Designing a minibinder against a phosphoribosyltransferase domain

How does a small protein cover a greasy patch that is ringed with charge? This mostly helical site, on a phosphoribosyltransferase domain-containing protein from the Microgenomates group, sets leucines and an isoleucine among lysines, arginines and acidic residues. A binder has to shield the hydrocarbon from water while leaving each charge either solvated or paired.

Target sequence: MFINREEAGKRLALLILKEKELKNTVIIAIPRGGVVIGRVVSDILEIPLEVLIVKKIPAPNNPELAIGATGSDGVVFWDGDIVKSLRLTKKDKENALLSTQEVIKAREKNLGLKLPDVYRKKILLVDDGVATGSTVAAASLILKKLGSQKIILAVPVIAKRTKGRLSKYFDKIMALEIPYDFSAVGQFYREFPQVDDEEVSELLRSSRINK

Starting 70-residue minibinder: MEIIEIIKKLRLTLRKSKRALILIAESKKVPYVAFAPLKKGPAEVYNYKEVKKVGELTKEQFQEILKKLE

This is the structural model for those sequences.
Amino acid sequence: MFINREEAGKRLALLILKEKELKNTVIIAIPRGGVVIGRVVSDILEIPLEVLIVKKIPAPNNPELAIGATGSDGVVFWDGDIVKSLRLTKKDKENALLSTQEVIKAREKNLGLKLPDVYRKKILLVDDGVATGSTVAAASLILKKLGSQKIILAVPVIAKRTKGRLSKYFDKIMALEIPYDFSAVGQFYREFPQVDDEEVSELLRSSRINK
Amino acid sequence: MEIIEIIKKLRLTLRKSKRALILIAESKKVPYVAFAPLKKGPAEVYNYKEVKKVGELTKEQFQEILKKLE
Repeated sequence: MFINREEAGKRLALLILKEKELKNTVIIAIPRGGVVIGRVVSDILEIPLEVLIVKKIPAPNNPELAIGATGSDGVVFWDGDIVKSLRLTKKDKENALLSTQEVIKAREKNLGLKLPDVYRKKILLVDDGVATGSTVAAASLILKKLGSQKIILAVPVIAKRTKGRLSKYFDKIMALEIPYDFSAVGQFYREFPQVDDEEVSELLRSSRINK
Repeated sequence: MEIIEIIKKLRLTLRKSKRALILIAESKKVPYVAFAPLKKGPAEVYNYKEVKKVGELTKEQFQEILKKLE
């Protein structure tokens, strides 16, 4: 049980100290809660922080069911089993994808963000926890397309089964807790307040490493 | 044996950032890490392998160790 994201980020930074080579590394945080984690790690380890917006793609007739995840650059991760089980047409997938990408681009504009500069850099991809892993899998694919080198997933908590499935997307997965029983990320935090876009913006603007 | 006495006998490495002092105390079997904010204590002591809190150093105890690293 973590007290809050700040305490989890401190412990995660101490875990990351085990990495031998952190030169030429950038922290990529998945908003919104991942930015709190990423900022704590960035401050402690003095590693630059950037953000990558990734959103789950909702099913056409069930907005609470994700059929994949994507970013603004056109890279997509499809959950093949769900797509097949819903018998989605090519047009259904295309429409859902384009709609999701429009939302991402609008959010990037509102936050004053662009795709991170990761060309030939090592990546510490951070979030506050990983349940199903679709967003971090999509993030890996996006970062590889942008030319990153090594990608390390570093999170306070990840579901055991998900860690196994994600091994092909990351050169290494670092986590403080790897439970078998995983319902929601928030169950591992005593305090888990909703993080809004204003807090994300303030955390990024006030970062001493990014100036 | 008190945690401070164990740490004193280990190989010590100090890392300093703008936000923290991090003391890494290592042996072949059981490494420890002490984390203190730049207000210089008290310092939380963690088992380095699992990053689980195992104790604390008082401000005075942490300062004593820092003096040895001068």

All structures and binding outcomes here came from computation, and none was measured in the lab. In each round, one swap was made in the current lead, meaning the best design so far, and judged against it.

Round 1. E50P, in a binder loop, was strongly disfavored by the calculation. Glu50 had only grazed the target's Arg11 and Leu176, yet the proline variant could not be placed reliably on the target. Proline restricts the backbone, so it may have distorted the loop that also carries the binder's well-packed Val51.

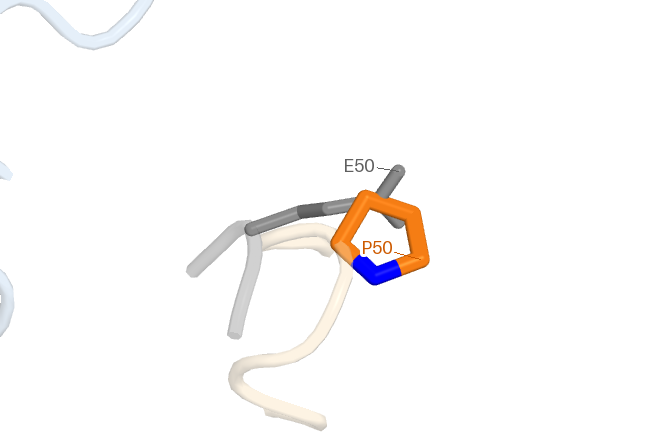
E50P laid onto the earlier design's pose, with the old side chain gray and the new one orange; target residues, blue in close-ups, are too distant to appear here. The close-ups each come from a single predicted structure, whose polar contacts are dashed; some don't hold up in repeat predictions, and the text doesn't count them.

Round 2. With F35E, on the binder's third strand, computed binding went down sharply. Phe35 had rested against target Lys10, Leu14 and Ile44, and with glutamate no convincing complex emerged. A carboxylate is costly to pull out of water, and the nearby lysine apparently could not repay that cost.

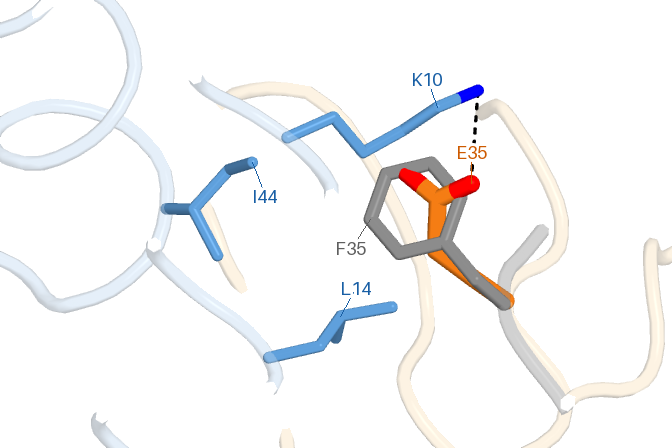
F35E beside target Lys10, Leu14 and Ile44.

Round 3. S17N, on the first strand, gave much lower predicted affinity. The binder's Ser17 had hydrogen-bonded to the backbone of target Ile44 and lain against target Glu46. With asparagine, the binding geometry became uncertain. Its amide can also form hydrogen bonds, but may have been too bulky for serine's place.

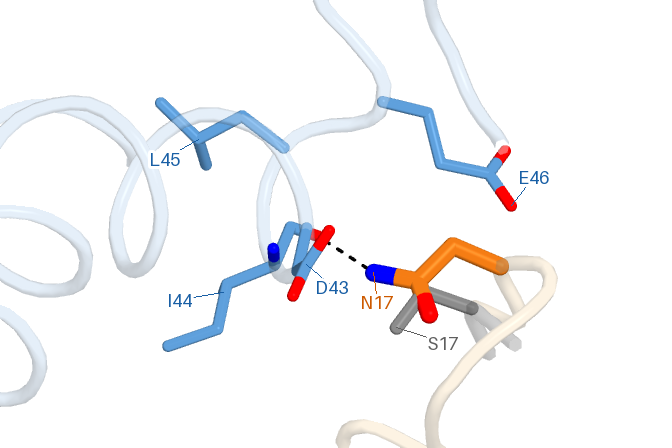
S17N with target Asp43, Ile44, Leu45 and Glu46.

Round 4. F35W was predicted to be neutral, and the starting design remained the lead. Of phenylalanine's target partners, Lys10, Leu14 and Ile44, tryptophan kept only Lys10. The position seemed to tolerate a larger aromatic ring without profiting from it.

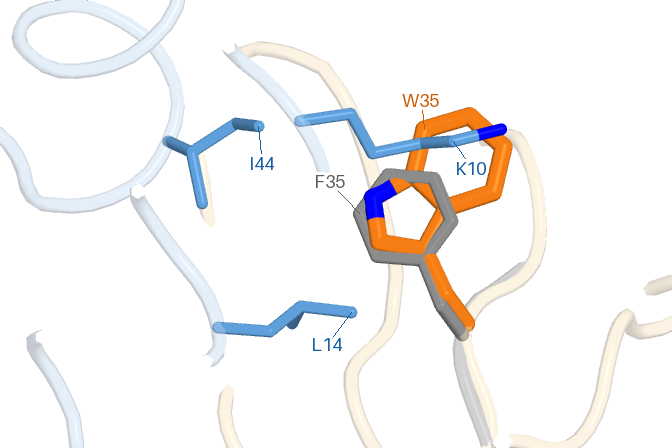
F35W near target Lys10, Leu14 and Ile44.

Round 5. The loop swap E50T was strongly favored by the calculation, and this variant became the current lead. Glutamate had brushed target Arg11 and Leu176, and threonine merely brushed Arg11, so the local contacts do not explain the gain. Elsewhere, binder Lys18 gained packing and a backbone-to-backbone hydrogen bond with target Asp43, and binder Arg19 reached target Val40. Binder Ser17 lost its bond to target Ile44 and its contact with Glu46, while binder Ile22 left target Leu14. The swap may have changed how the whole binder was seated.

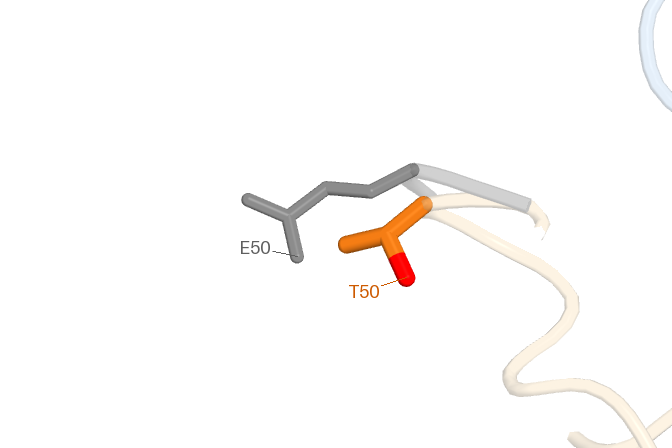
E50T, with no target residue near enough to be drawn.

Round 6. R15P, on the first strand, was predicted to be highly deleterious. Binder Arg15 had leaned on target Leu17 and hydrogen-bonded to the backbone of Leu45, whereas the variant had no dependable bound arrangement. Proline lacks both arginine's reach and the backbone NH used in strand pairing, and either loss could have mattered.

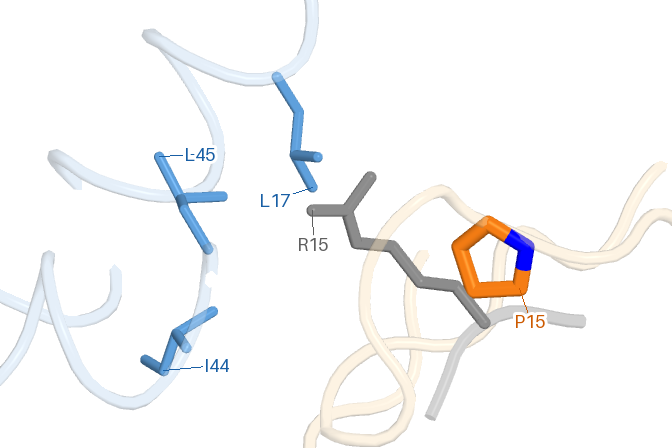
R15P with target Leu17, Ile44 and Leu45.

Round 7. Predicted affinity was far lower after V33M, on the third strand. Both side chains contacted target Leu14. Binder Ile22 and Phe35 gained contacts with target Leu17 and Leu14, respectively, but binder Lys18 lost its hold on target Asp43, and binder Arg19 left target Val40. The longer methionine may have tilted the binder away from that edge of the site.

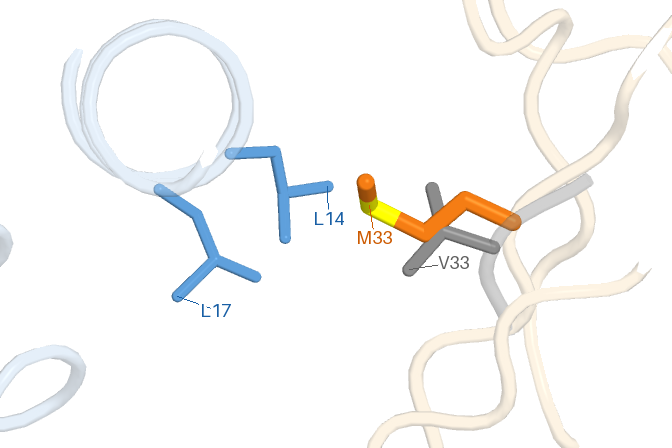
V33M next to target Leu14 and Leu17.

Round 8. V51K, a loop swap, sent computed binding steeply down. Binder Val51 had nestled among target Arg11, Leu14, Leu15 and Leu176, with its backbone hydrogen-bonded to Arg11. The lysine variant yielded no trustworthy complex, plausibly because a long, positive side chain suits neither the leucines nor the arginine.

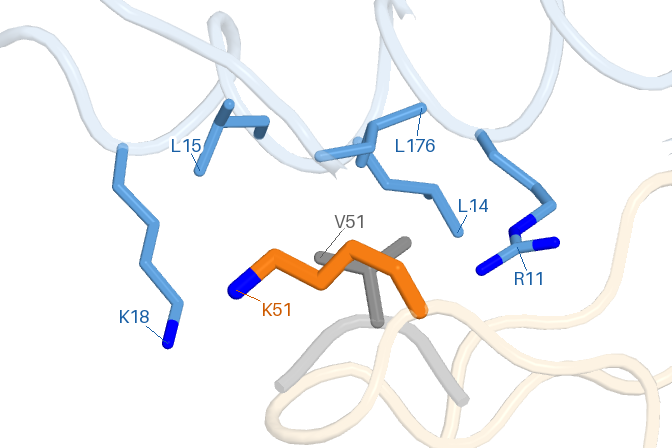
V51K among target Arg11, Leu14, Leu15, Lys18 and Leu176.

Round 9. The calculation strongly disfavored K18Y, in the loop after the binder's first strand. The lysine had touched target Asp43 and Asn210 and shared a backbone-to-backbone hydrogen bond with Asp43. Tyrosine touched target Asp43 and Arg208, and its backbone bonded to Glu46. Accommodating the ring may have shifted the loop and cost it the bond to Asp43.

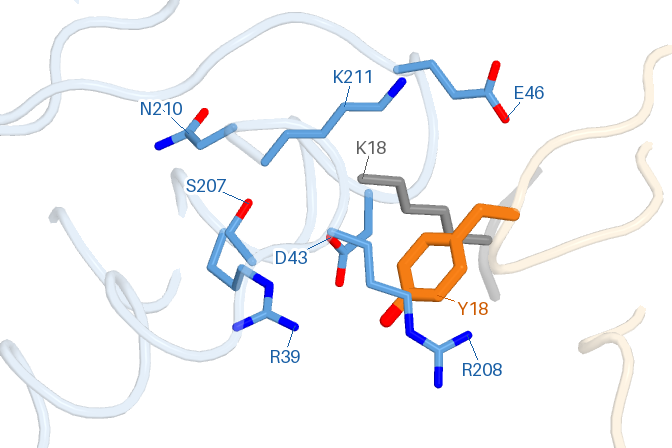
K18Y with target residues including Asp43, Glu46, Arg208 and Asn210.

Round 10. F35D was predicted to be severely deleterious. In the current lead, Phe35 lay against target Lys10 and Ile44, while aspartate left the binder without a credible placement. As with glutamate, trading a broad ring for an acid probably removed packing and put charge against a nonpolar surface.

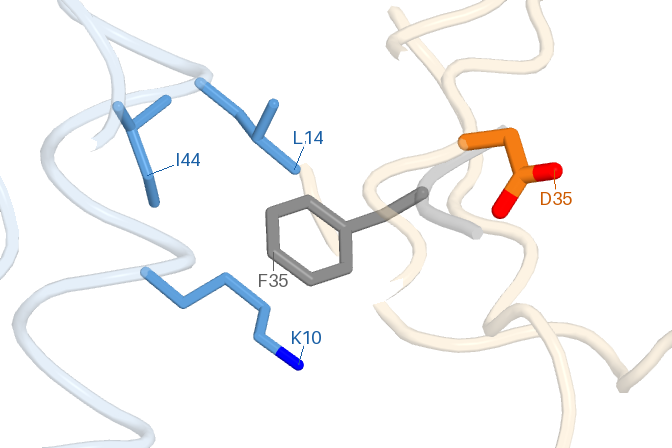
F35D alongside target Lys10, Leu14 and Ile44.

Round 11. Y48I, in a binder loop, lowered predicted affinity greatly. Isoleucine still touched target Lys18, as tyrosine had, but the backbones of binder residues 48 and 49 both lost their hydrogen bonds to it. Binder Val33 also left target Leu14, although binder Ser17 recovered its original contacts. Tyrosine may help hold this loop in shape around the target's lysine.

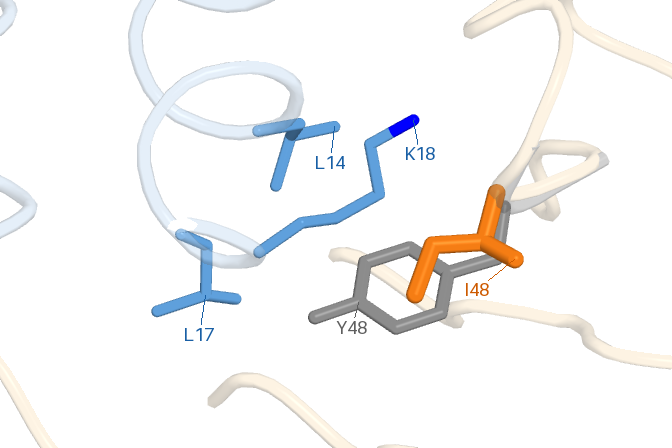
Y48I with target Leu14, Leu17 and Lys18.

Round 12. Computed binding went up with F35Y, which joined E50T in the current lead. Tyrosine kept phenylalanine's contacts with target Lys10 and Ile44 and added Leu14. A ring with a polar tip may suit this border between hydrophobic and charged surface, though no hydrogen bond from the hydroxyl to the target was seen.

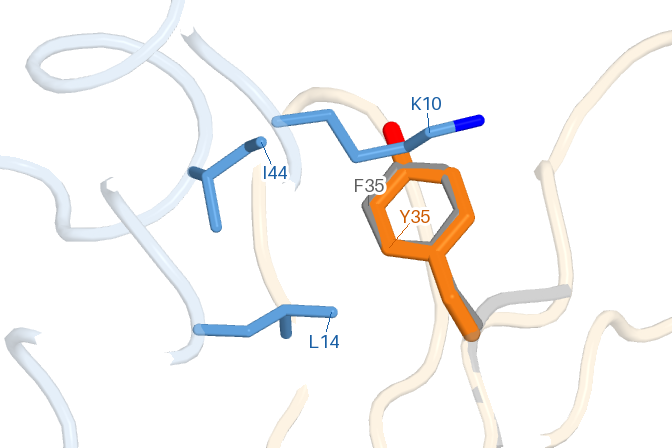
F35Y beside target Lys10, Leu14 and Ile44.

Round 13. S17M was disfavored by the calculation. Serine had by now settled against target Ile44, whereas methionine lay on Leu45 and Glu46. Binder Arg15 lost its bond to target Leu45, and binder Lys18 lost its links to target Asp43. Binder Arg19 gained a backbone hydrogen bond to target Glu46 but came near the like-charged Arg208. Together with asparagine's result, this suggested that position 17 prefers a small residue.

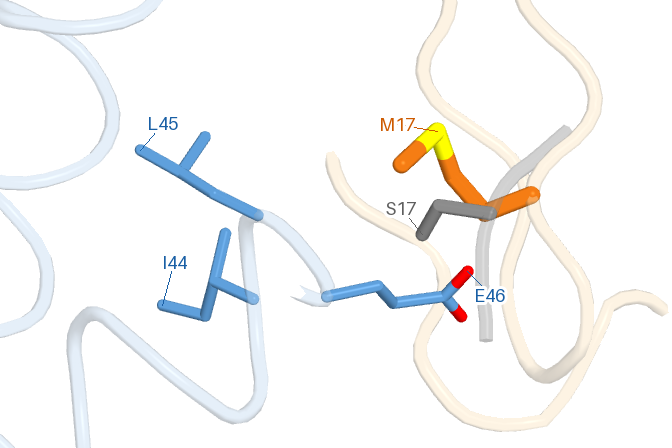
S17M, with the old binder laid onto the new pose, near target Ile44, Leu45 and Glu46.

Round 14. Predicted affinity was lower with I24Q, on the second strand. Binder Ile24 had made no consistent target contact, and glutamine only skimmed target Leu17 and Lys18. Binder Arg15 lost its hydrogen bond to target Leu45. The effect may have been indirect, since isoleucine favors strands and could support the binder's own fold.

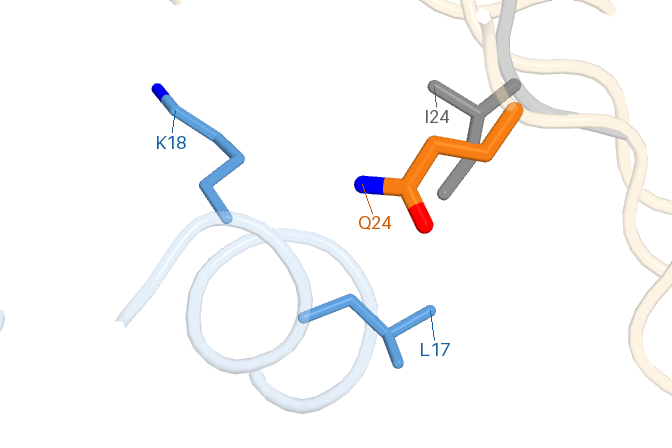
I24Q with target Leu17 and Lys18.

Round 15. Y48I, now made in the lead carrying Tyr35, was predicted to be deleterious. Packing against target Lys18 again survived, while the backbone hydrogen bonds to it from binder residues 48 and 49 vanished. A new contact between the binder's own Lys18 and target Lys211 did not compensate. Seeing the same loss in both backgrounds strengthened the case that those bonds matter.

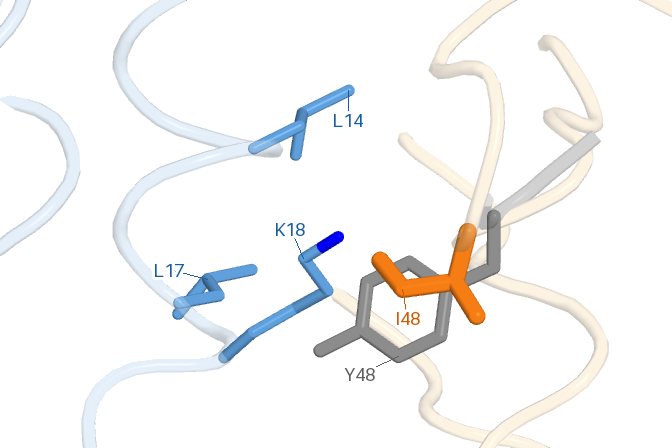
Y48I near target Leu14, Leu17 and Lys18.

Round 16. Y35E brought a large drop in computed binding. Tyrosine had covered target Lys10, Leu14 and Ile44, but the glutamate variant could not be positioned with any certainty. This matched the earlier acids at position 35, and suggested that a polar group was acceptable there when it came with a ring.

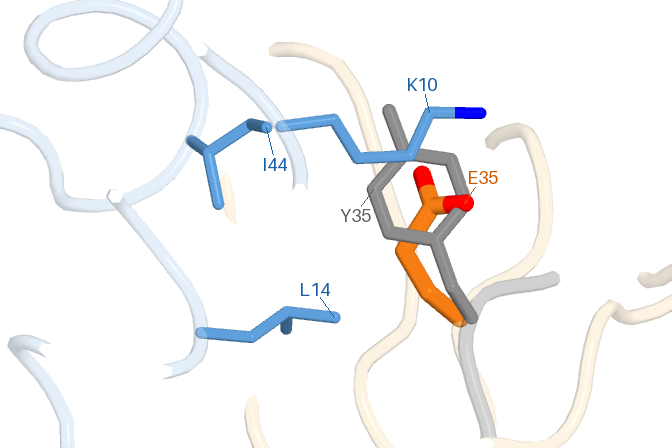
Y35E with target Lys10, Leu14 and Ile44.

Round 17. V51E was heavily disfavored by the calculation. Valine's fit among target Arg11, Leu14, Leu15 and Leu176 gave way to an ill-defined complex, even though glutamate could in principle pair with the arginine. With both charges faring badly, the likelier requirement was compact hydrophobic packing.

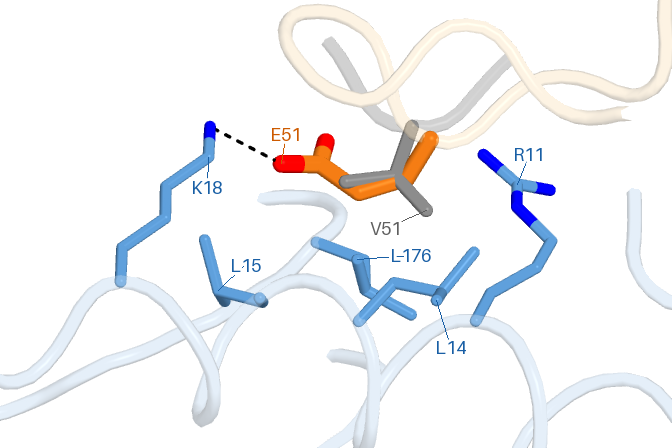
V51E among target Arg11, Leu14, Leu15, Lys18 and Leu176.

Round 18. After the loop swap R19D, predicted affinity was much lower. Despite lying near target Arg39, binder Arg19 had formed a salt bridge with Asp43 and stretched across Val40 and Ile44. Aspartate paired with target Arg208 instead but sat close to the negative Asp43, and binder Lys18 lost its contacts there. Repulsion and lost packing probably outweighed the new salt bridge.

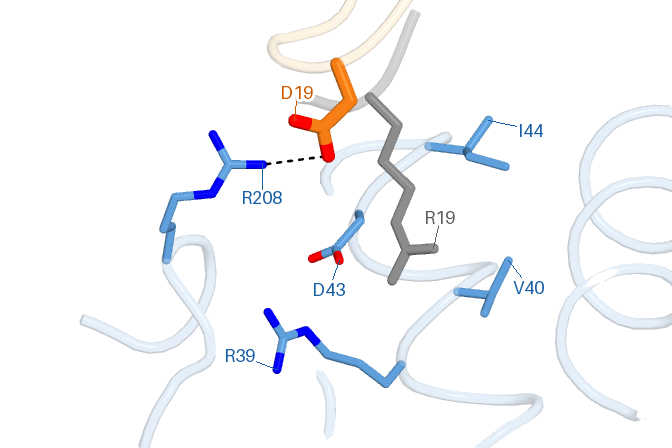
R19D with target Arg39, Val40, Asp43, Ile44 and Arg208.

The best design overall was the lead from round 12, carrying E50T and F35Y. Its computed binding was far better than that of the start, and its interface was predicted with confidence.

Final sequence: MEIIEIIKKLRLTLRKSKRALILIAESKKVPYVAYAPLKKGPAEVYNYKTVKKVGELTKEQFQEILKKLE

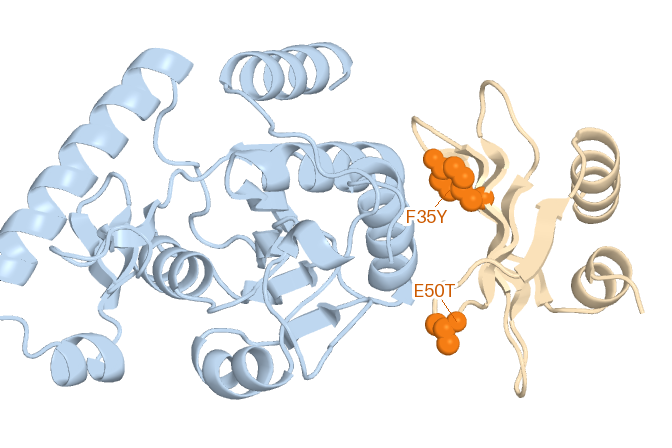
The final complex, with the target pale blue, the binder pale orange and the side chains changed by E50T and F35Y as orange spheres.

The predictions favor a binder that covers the target's Leu14 and its neighbors with nonpolar and aromatic side chains, here Ile22, Val33, Tyr35, Tyr46 and Val51. Position 35 called for a ring, with tyrosine the best tried, and compact valine beat the alternatives tested at 33 and 51. Around the rim, the favored design paired binder Arg19 with target Asp43 and binder Glu44 with target Lys10, though the latter pair was never tested. It also had hydrogen bonds from binder Arg15 to target Leu45, from the backbone of binder Lys18 to target Asp43, and from the backbones of binder Tyr48 and Lys49 to target Lys18.

The calculations argue against acids at binder positions 19 and 35, either charge at 51, larger residues at 17, tyrosine at 18, isoleucine at 48 and proline at 15 or 50. They also reward attention to positions that hardly meet the target: isoleucine was preferred to glutamine at 24, and threonine at 50 gave the largest predicted gain.